User: How does a small protein grip a helical surface where exposed hydrophobic side chains sit among charged ones? The target is a bacterial PTS EIIB type-4 domain-containing protein, and the design is an 80-residue minibinder.

Target: MVLVRIDDRLLHGQIVEAWVPYCKATCIIVANDEAKKNRVQRLAIESCASRTLTVKVDAVEESVQDAGSEALERERIIVLFSTLKDLIHAYDRGFRFSCINIGNIHHNGFGKQLAKSVYIDKEDEDIIKNLVSLGIDLDIRAVPWDKPVKVMG

Starting binder: MKIRKRLAIRLRYPDGFEQIMVPLPNGKVYIYPPINGEFRLVRFEEKLTFEELLDGAEFLKERYGAKVTVFIMEVEEEEQ

Model: It has to cover the greasy patch while giving the nearby charges partners. Here the binder's strands and a helix face the target's Val40, Leu43 and Ala44, which are bordered by Arg39, Arg42 and Glu34. All structures and binding outcomes here come from computation, not measurement.

User: The starting design is the baseline. What does E46W do on the binder's fourth strand?

Model: Predicted binding is reduced. The binder's Glu46 forms salt bridges with target Arg39 and Arg42 and touches Leu43. Tryptophan adds bulk without the negative charge, which may explain why the model cannot place this candidate reliably.

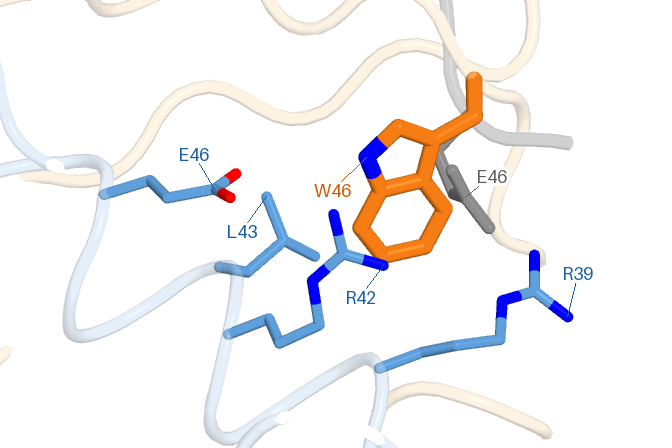
E46W near target Arg39, Arg42, Leu43 and Glu46, with the old side chain gray, the new one orange and target residues blue. The close-ups each come from a single predicted structure, whose polar contacts are dashed; the description keeps to bonds found in a majority of the models.

User: And L48Q, in the loop after that strand?

Model: It comes out far behind in the prediction. Leu48 rests against target Arg39, whose side chain has a hydrocarbon stem. Polar glutamine probably suits that spot less well, and the binding pose becomes uncertain.

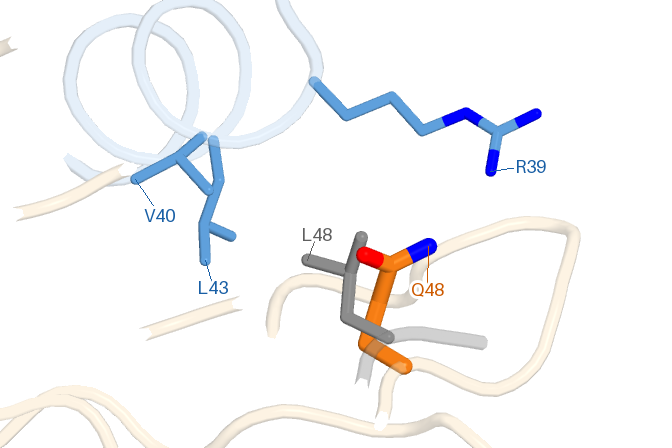
L48Q with target Arg39, Val40 and Leu43.

User: What about R63L with Y64F, in the binder's first helix?

Model: Predicted affinity is much lower, with no dependable pose. Arg63 pairs with target Glu34, while Tyr64 lies against Arg9 and Gln41 and hydrogen-bonds to the latter. The mutations remove a charge and a hydroxyl together, so either loss could be responsible.

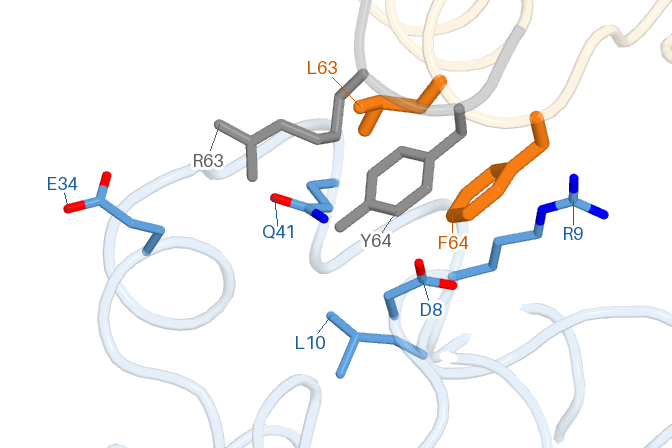
R63L and Y64F with target Asp8, Arg9, Leu10, Glu34 and Gln41.

User: How do G56A and F59L fare in the same helix?

Model: The calculation strongly disfavors them. Gly56 grazes target Val40, and Phe59 contacts Glu34 and Gln41. An added methyl might crowd the interface, or leucine might cover less than the ring does, but the candidate has no reliable placement to inspect.

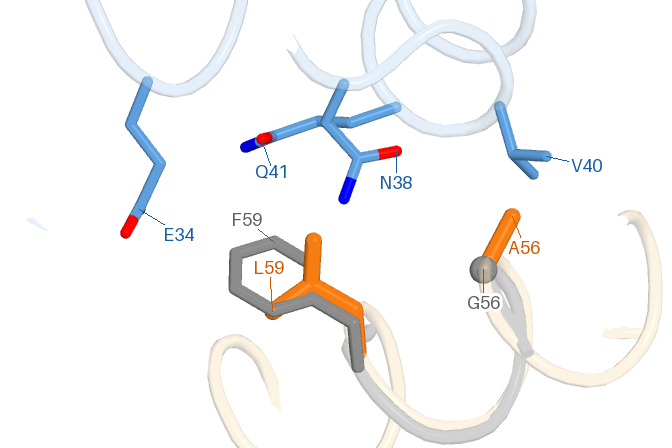
G56A and F59L laid onto the baseline's pose, with target Glu34, Asn38, Val40 and Gln41.

User: What happens with L48S?

Model: It is predicted to diminish binding sharply. Serine is too short to reproduce leucine's contact with target Arg39, and the pose is again unresolved. Two polar replacements of different sizes behave alike, suggesting that hydrophobic character matters here.

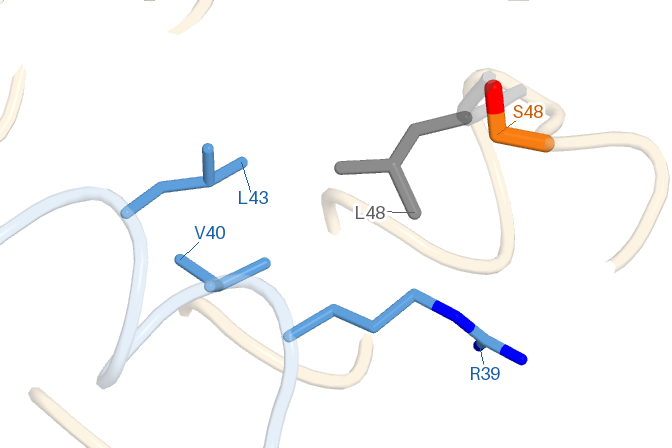
L48S with target Arg39, Val40 and Leu43.

User: And Q19N with I31V, on the second and third strands?

Model: Predicted binding is essentially unchanged. Asn19 keeps the hydrogen bond to target Ser47 but gives up glutamine's packing and backbone hydrogen bond at Ala44. Val31 retains Ser47 and loses Leu43, which the binder's Met21 now touches, perhaps compensating. The baseline stays.

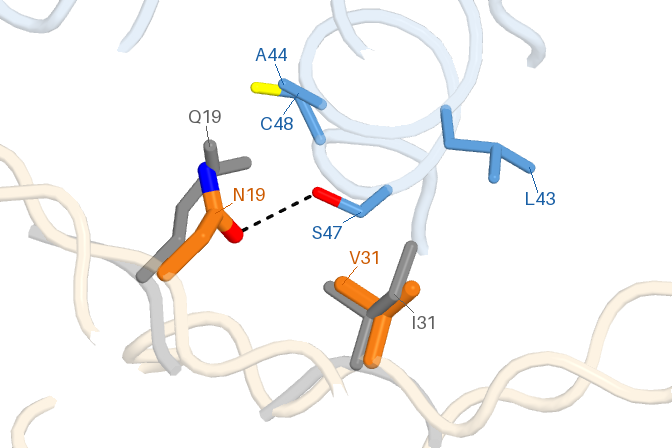
Q19N and I31V with target Leu43, Ala44, Ser47 and Cys48.

User: What does I9V do on the first strand?

Model: It comes out ahead in the prediction and becomes the baseline. Neither side chain steadily contacts the target. Elsewhere, Met21 gains target Leu43, while Phe17 loosens from Cys48 and Leu48 from Arg39. These shifts do not clearly explain the gain, which may be indirect.

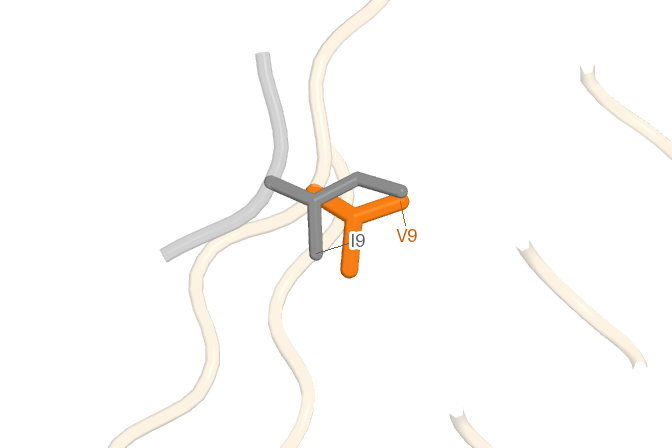
I9V, with no target residue close enough to draw.

User: With Val9 in place, how does V42A fare on the fourth strand?

Model: Predicted affinity is lower. Val42 brushes target Ser47, and alanine loses that touch, although the binder's Phe17 gains Cys48 and its Glu46 and Leu48 gain packing against Arg39. Valine's preference for strands may matter more than the contacts.

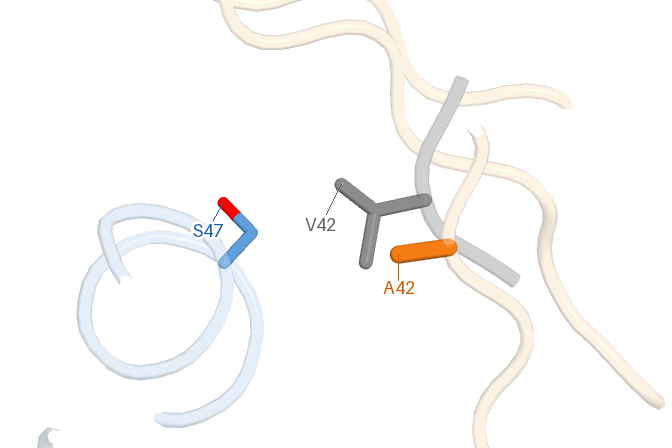
V42A with target Ser47.

User: What about F17L on the second strand with E52D in the first helix?

Model: This pair is disfavored by the calculation. Leu17 skims target Gly13, where Phe17 skims Cys48, and Asp52 preserves the salt bridge to Arg39. The binder's Leu48 shifts from Val40 to Arg39. Shorter reach could be the cost, but neither mutation can be singled out.

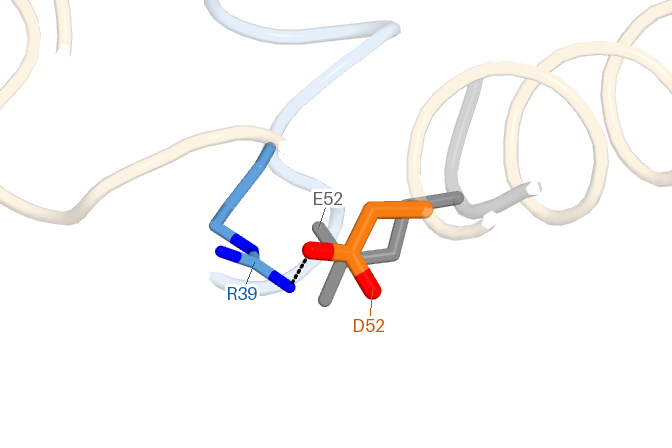
E52D with target Arg39.

User: And A66P, in the loop after that helix?

Model: The prediction is about level. Neither residue holds a target contact. Met21 loses target Leu43 and Tyr64 loses its packing against Gln41, without evident cost. Proline is not carried forward.

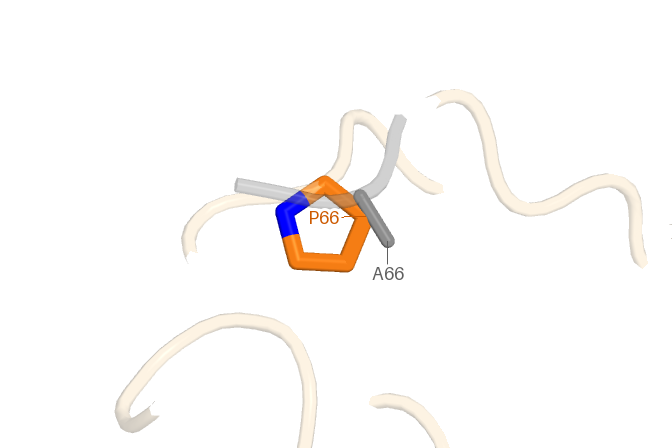
A66P, with no target residue close enough to draw.

User: How about P34K and N36F, on the third strand and the following loop?

Model: Predicted binding is greatly improved, and this candidate becomes the baseline. Pro34 has no steady contact, whereas Lys34 lightly touches target Glu17, an opposite charge. Asn36 only grazes Glu17, but Phe36 lies against it and adds a backbone hydrogen bond. The binder's Asp15 also gains a hydrogen bond to His12, while Met21 loses Leu43. This candidate alone cannot divide the credit.

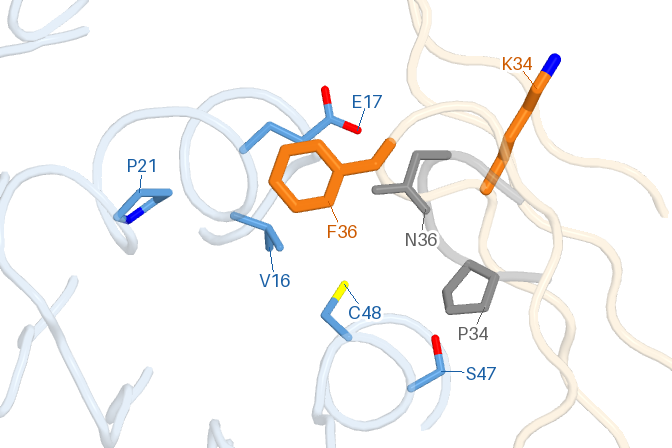
P34K and N36F with target Val16, Glu17, Pro21, Ser47 and Cys48.

User: What does M21L do on the second strand?

Model: Predicted affinity holds about steady. Leucine makes weaker contact with target Val40 than methionine, and the binder's Arg40 gains a hydrogen bond to the Cys48 backbone. Either hydrophobic residue seems acceptable, and Met21 stays.

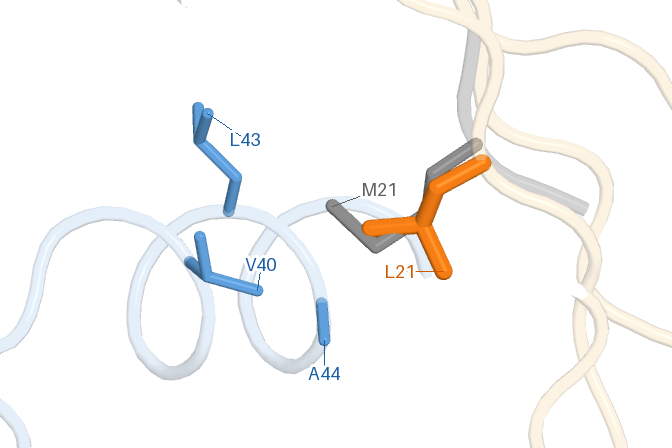
M21L with target Val40, Leu43 and Ala44.

User: And the loop mutation F39W?

Model: The calculation shows no real preference. Neither ring steadily engages the target, so the larger one apparently has little to offer. Phe39 remains.

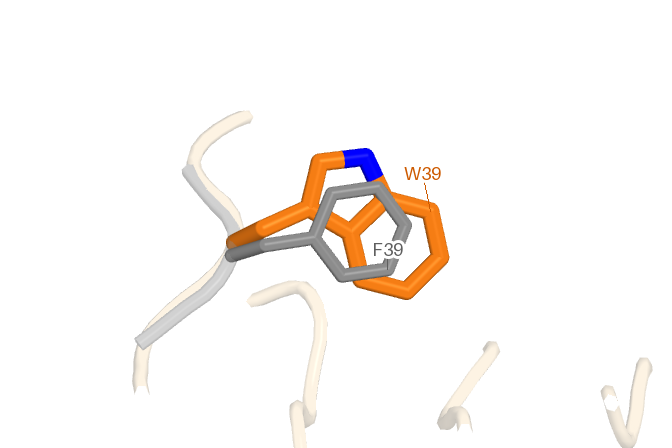
F39W, with no target residue close enough to draw.

User: What if F36N restores the original asparagine?

Model: Predicted binding is practically unchanged, so the baseline stands. Asn36 keeps both the packing and the backbone hydrogen bond with target Glu17, and binder Arg40 bonds to the Cys48 backbone. The ring is thus dispensable, pointing to P34K as the source of the earlier gain. Lysine's charge may help, or removing proline may let the loop settle against Glu17.

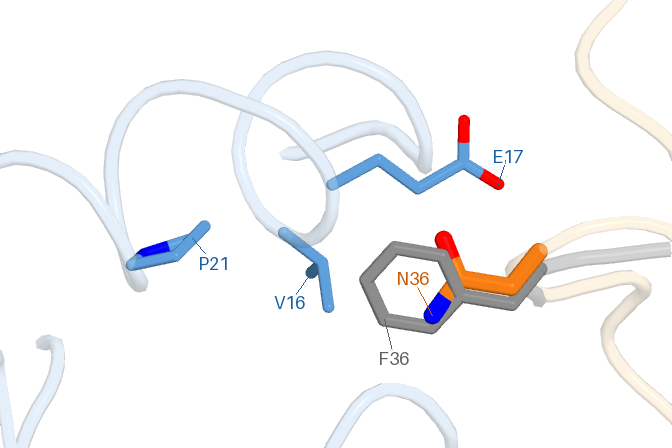
F36N with target Val16, Glu17 and Pro21.

User: How do P23S on the second strand and F59W in the first helix fare?

Model: They come out roughly even with the baseline in the prediction and are not kept. Position 23 has no steady contact either way. Trp59 retains phenylalanine's contacts with target Glu34 and Asn38 and adds Gln41, so a larger ring appears to fit. Among other shifts, binder Val29 gains Leu43 and Leu48 loses Val40.

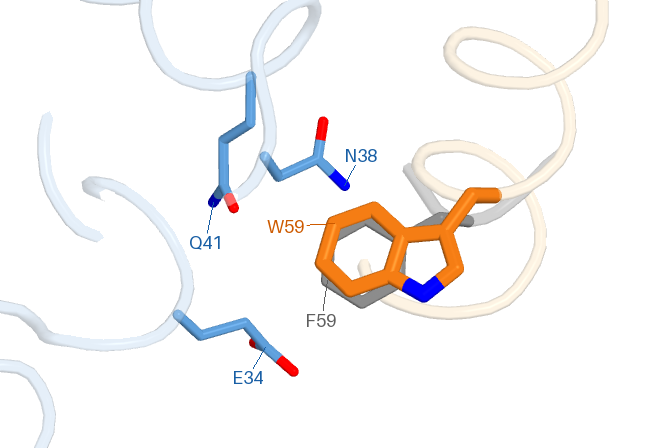
F59W with target Glu34, Asn38 and Gln41.

User: What about the loop mutation P25S?

Model: Predicted affinity stays much the same. Neither residue engages the target, and binder Arg40 again bonds to the Cys48 backbone without apparent benefit. Pro25 is retained.

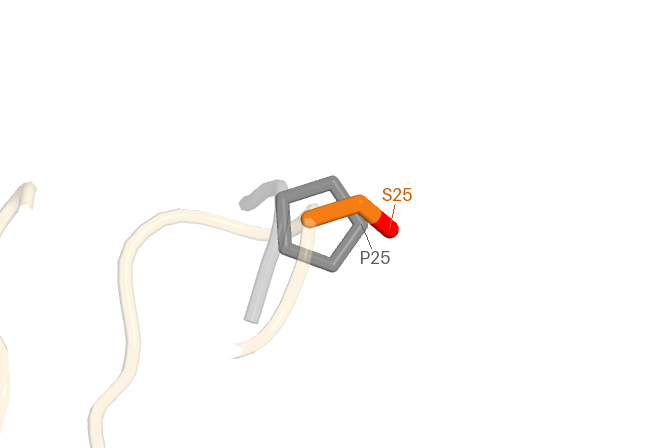
P25S, with no target residue close enough to draw.

User: And E46R with L53R?

Model: Together they are predicted to diminish binding severely, and no trustworthy pose emerges. The binder's Glu46 pairs with target Arg42 and lies against Arg39 and Leu43, while Leu53 covers Val40. Charge repulsion and lost hydrophobic packing are both plausible causes.

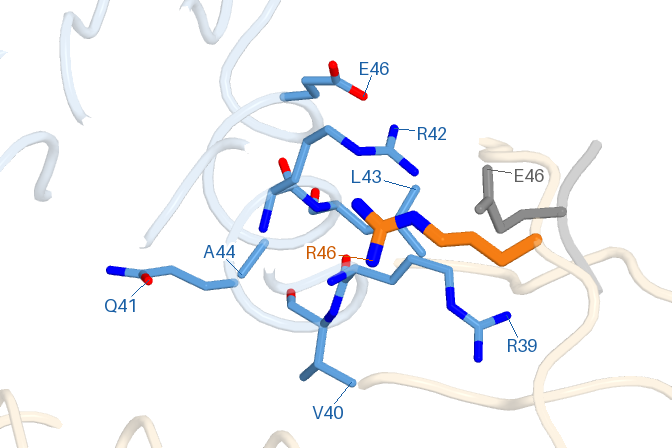
E46R laid onto the baseline's pose, with target Arg39, Val40, Gln41, Arg42, Leu43, Ala44 and Glu46.

User: Which design is best overall?

Model: The one carrying I9V, P34K and N36F. It comes out far ahead of the start in the prediction, with a confidently modelled interface.

Final binder: MKIRKRLAVRLRYPDGFEQIMVPLPNGKVYIYPKIFGEFRLVRFEEKLTFEELLDGAEFLKERYGAKVTVFIMEVEEEEQ

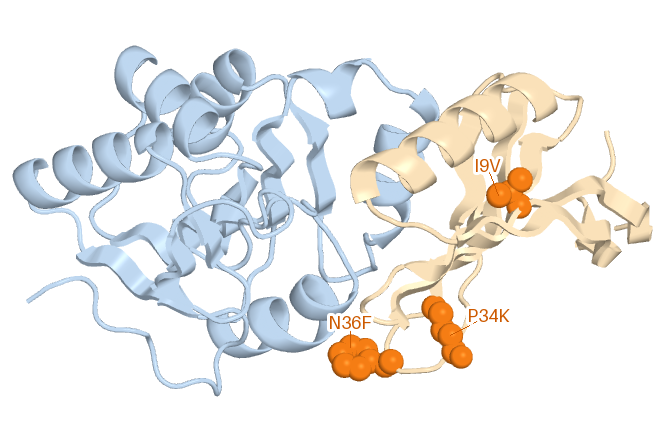
The final complex, with the target pale blue, the binder pale orange and side chains that differ from the start as orange spheres.

User: What does this target want from a binder?

Model: The predictions favor acidic side chains at binder positions 46 and 52, facing target Arg42 and Arg39, with leucines at 48 and 53 against Val40. Binder Ile31, Val42 and Phe44 cover the Leu43 and Ser47 patch, while Gln19 supplies hydrogen bonds. Along the helix, the predictions support Gly56, an aromatic at 59, Arg63 opposite target Glu34 and Tyr64 against Gln41, though these are only varied in pairs.

They also favor Val9 away from the interface and Lys34 near target Glu17, where position 36 can be phenylalanine or asparagine. They argue against polar residues at 48, alanine at 42, losing the acid at 46, stripping the polar groups from 63 and 64 together, and bringing arginines to 46 and 53 on this already positive face.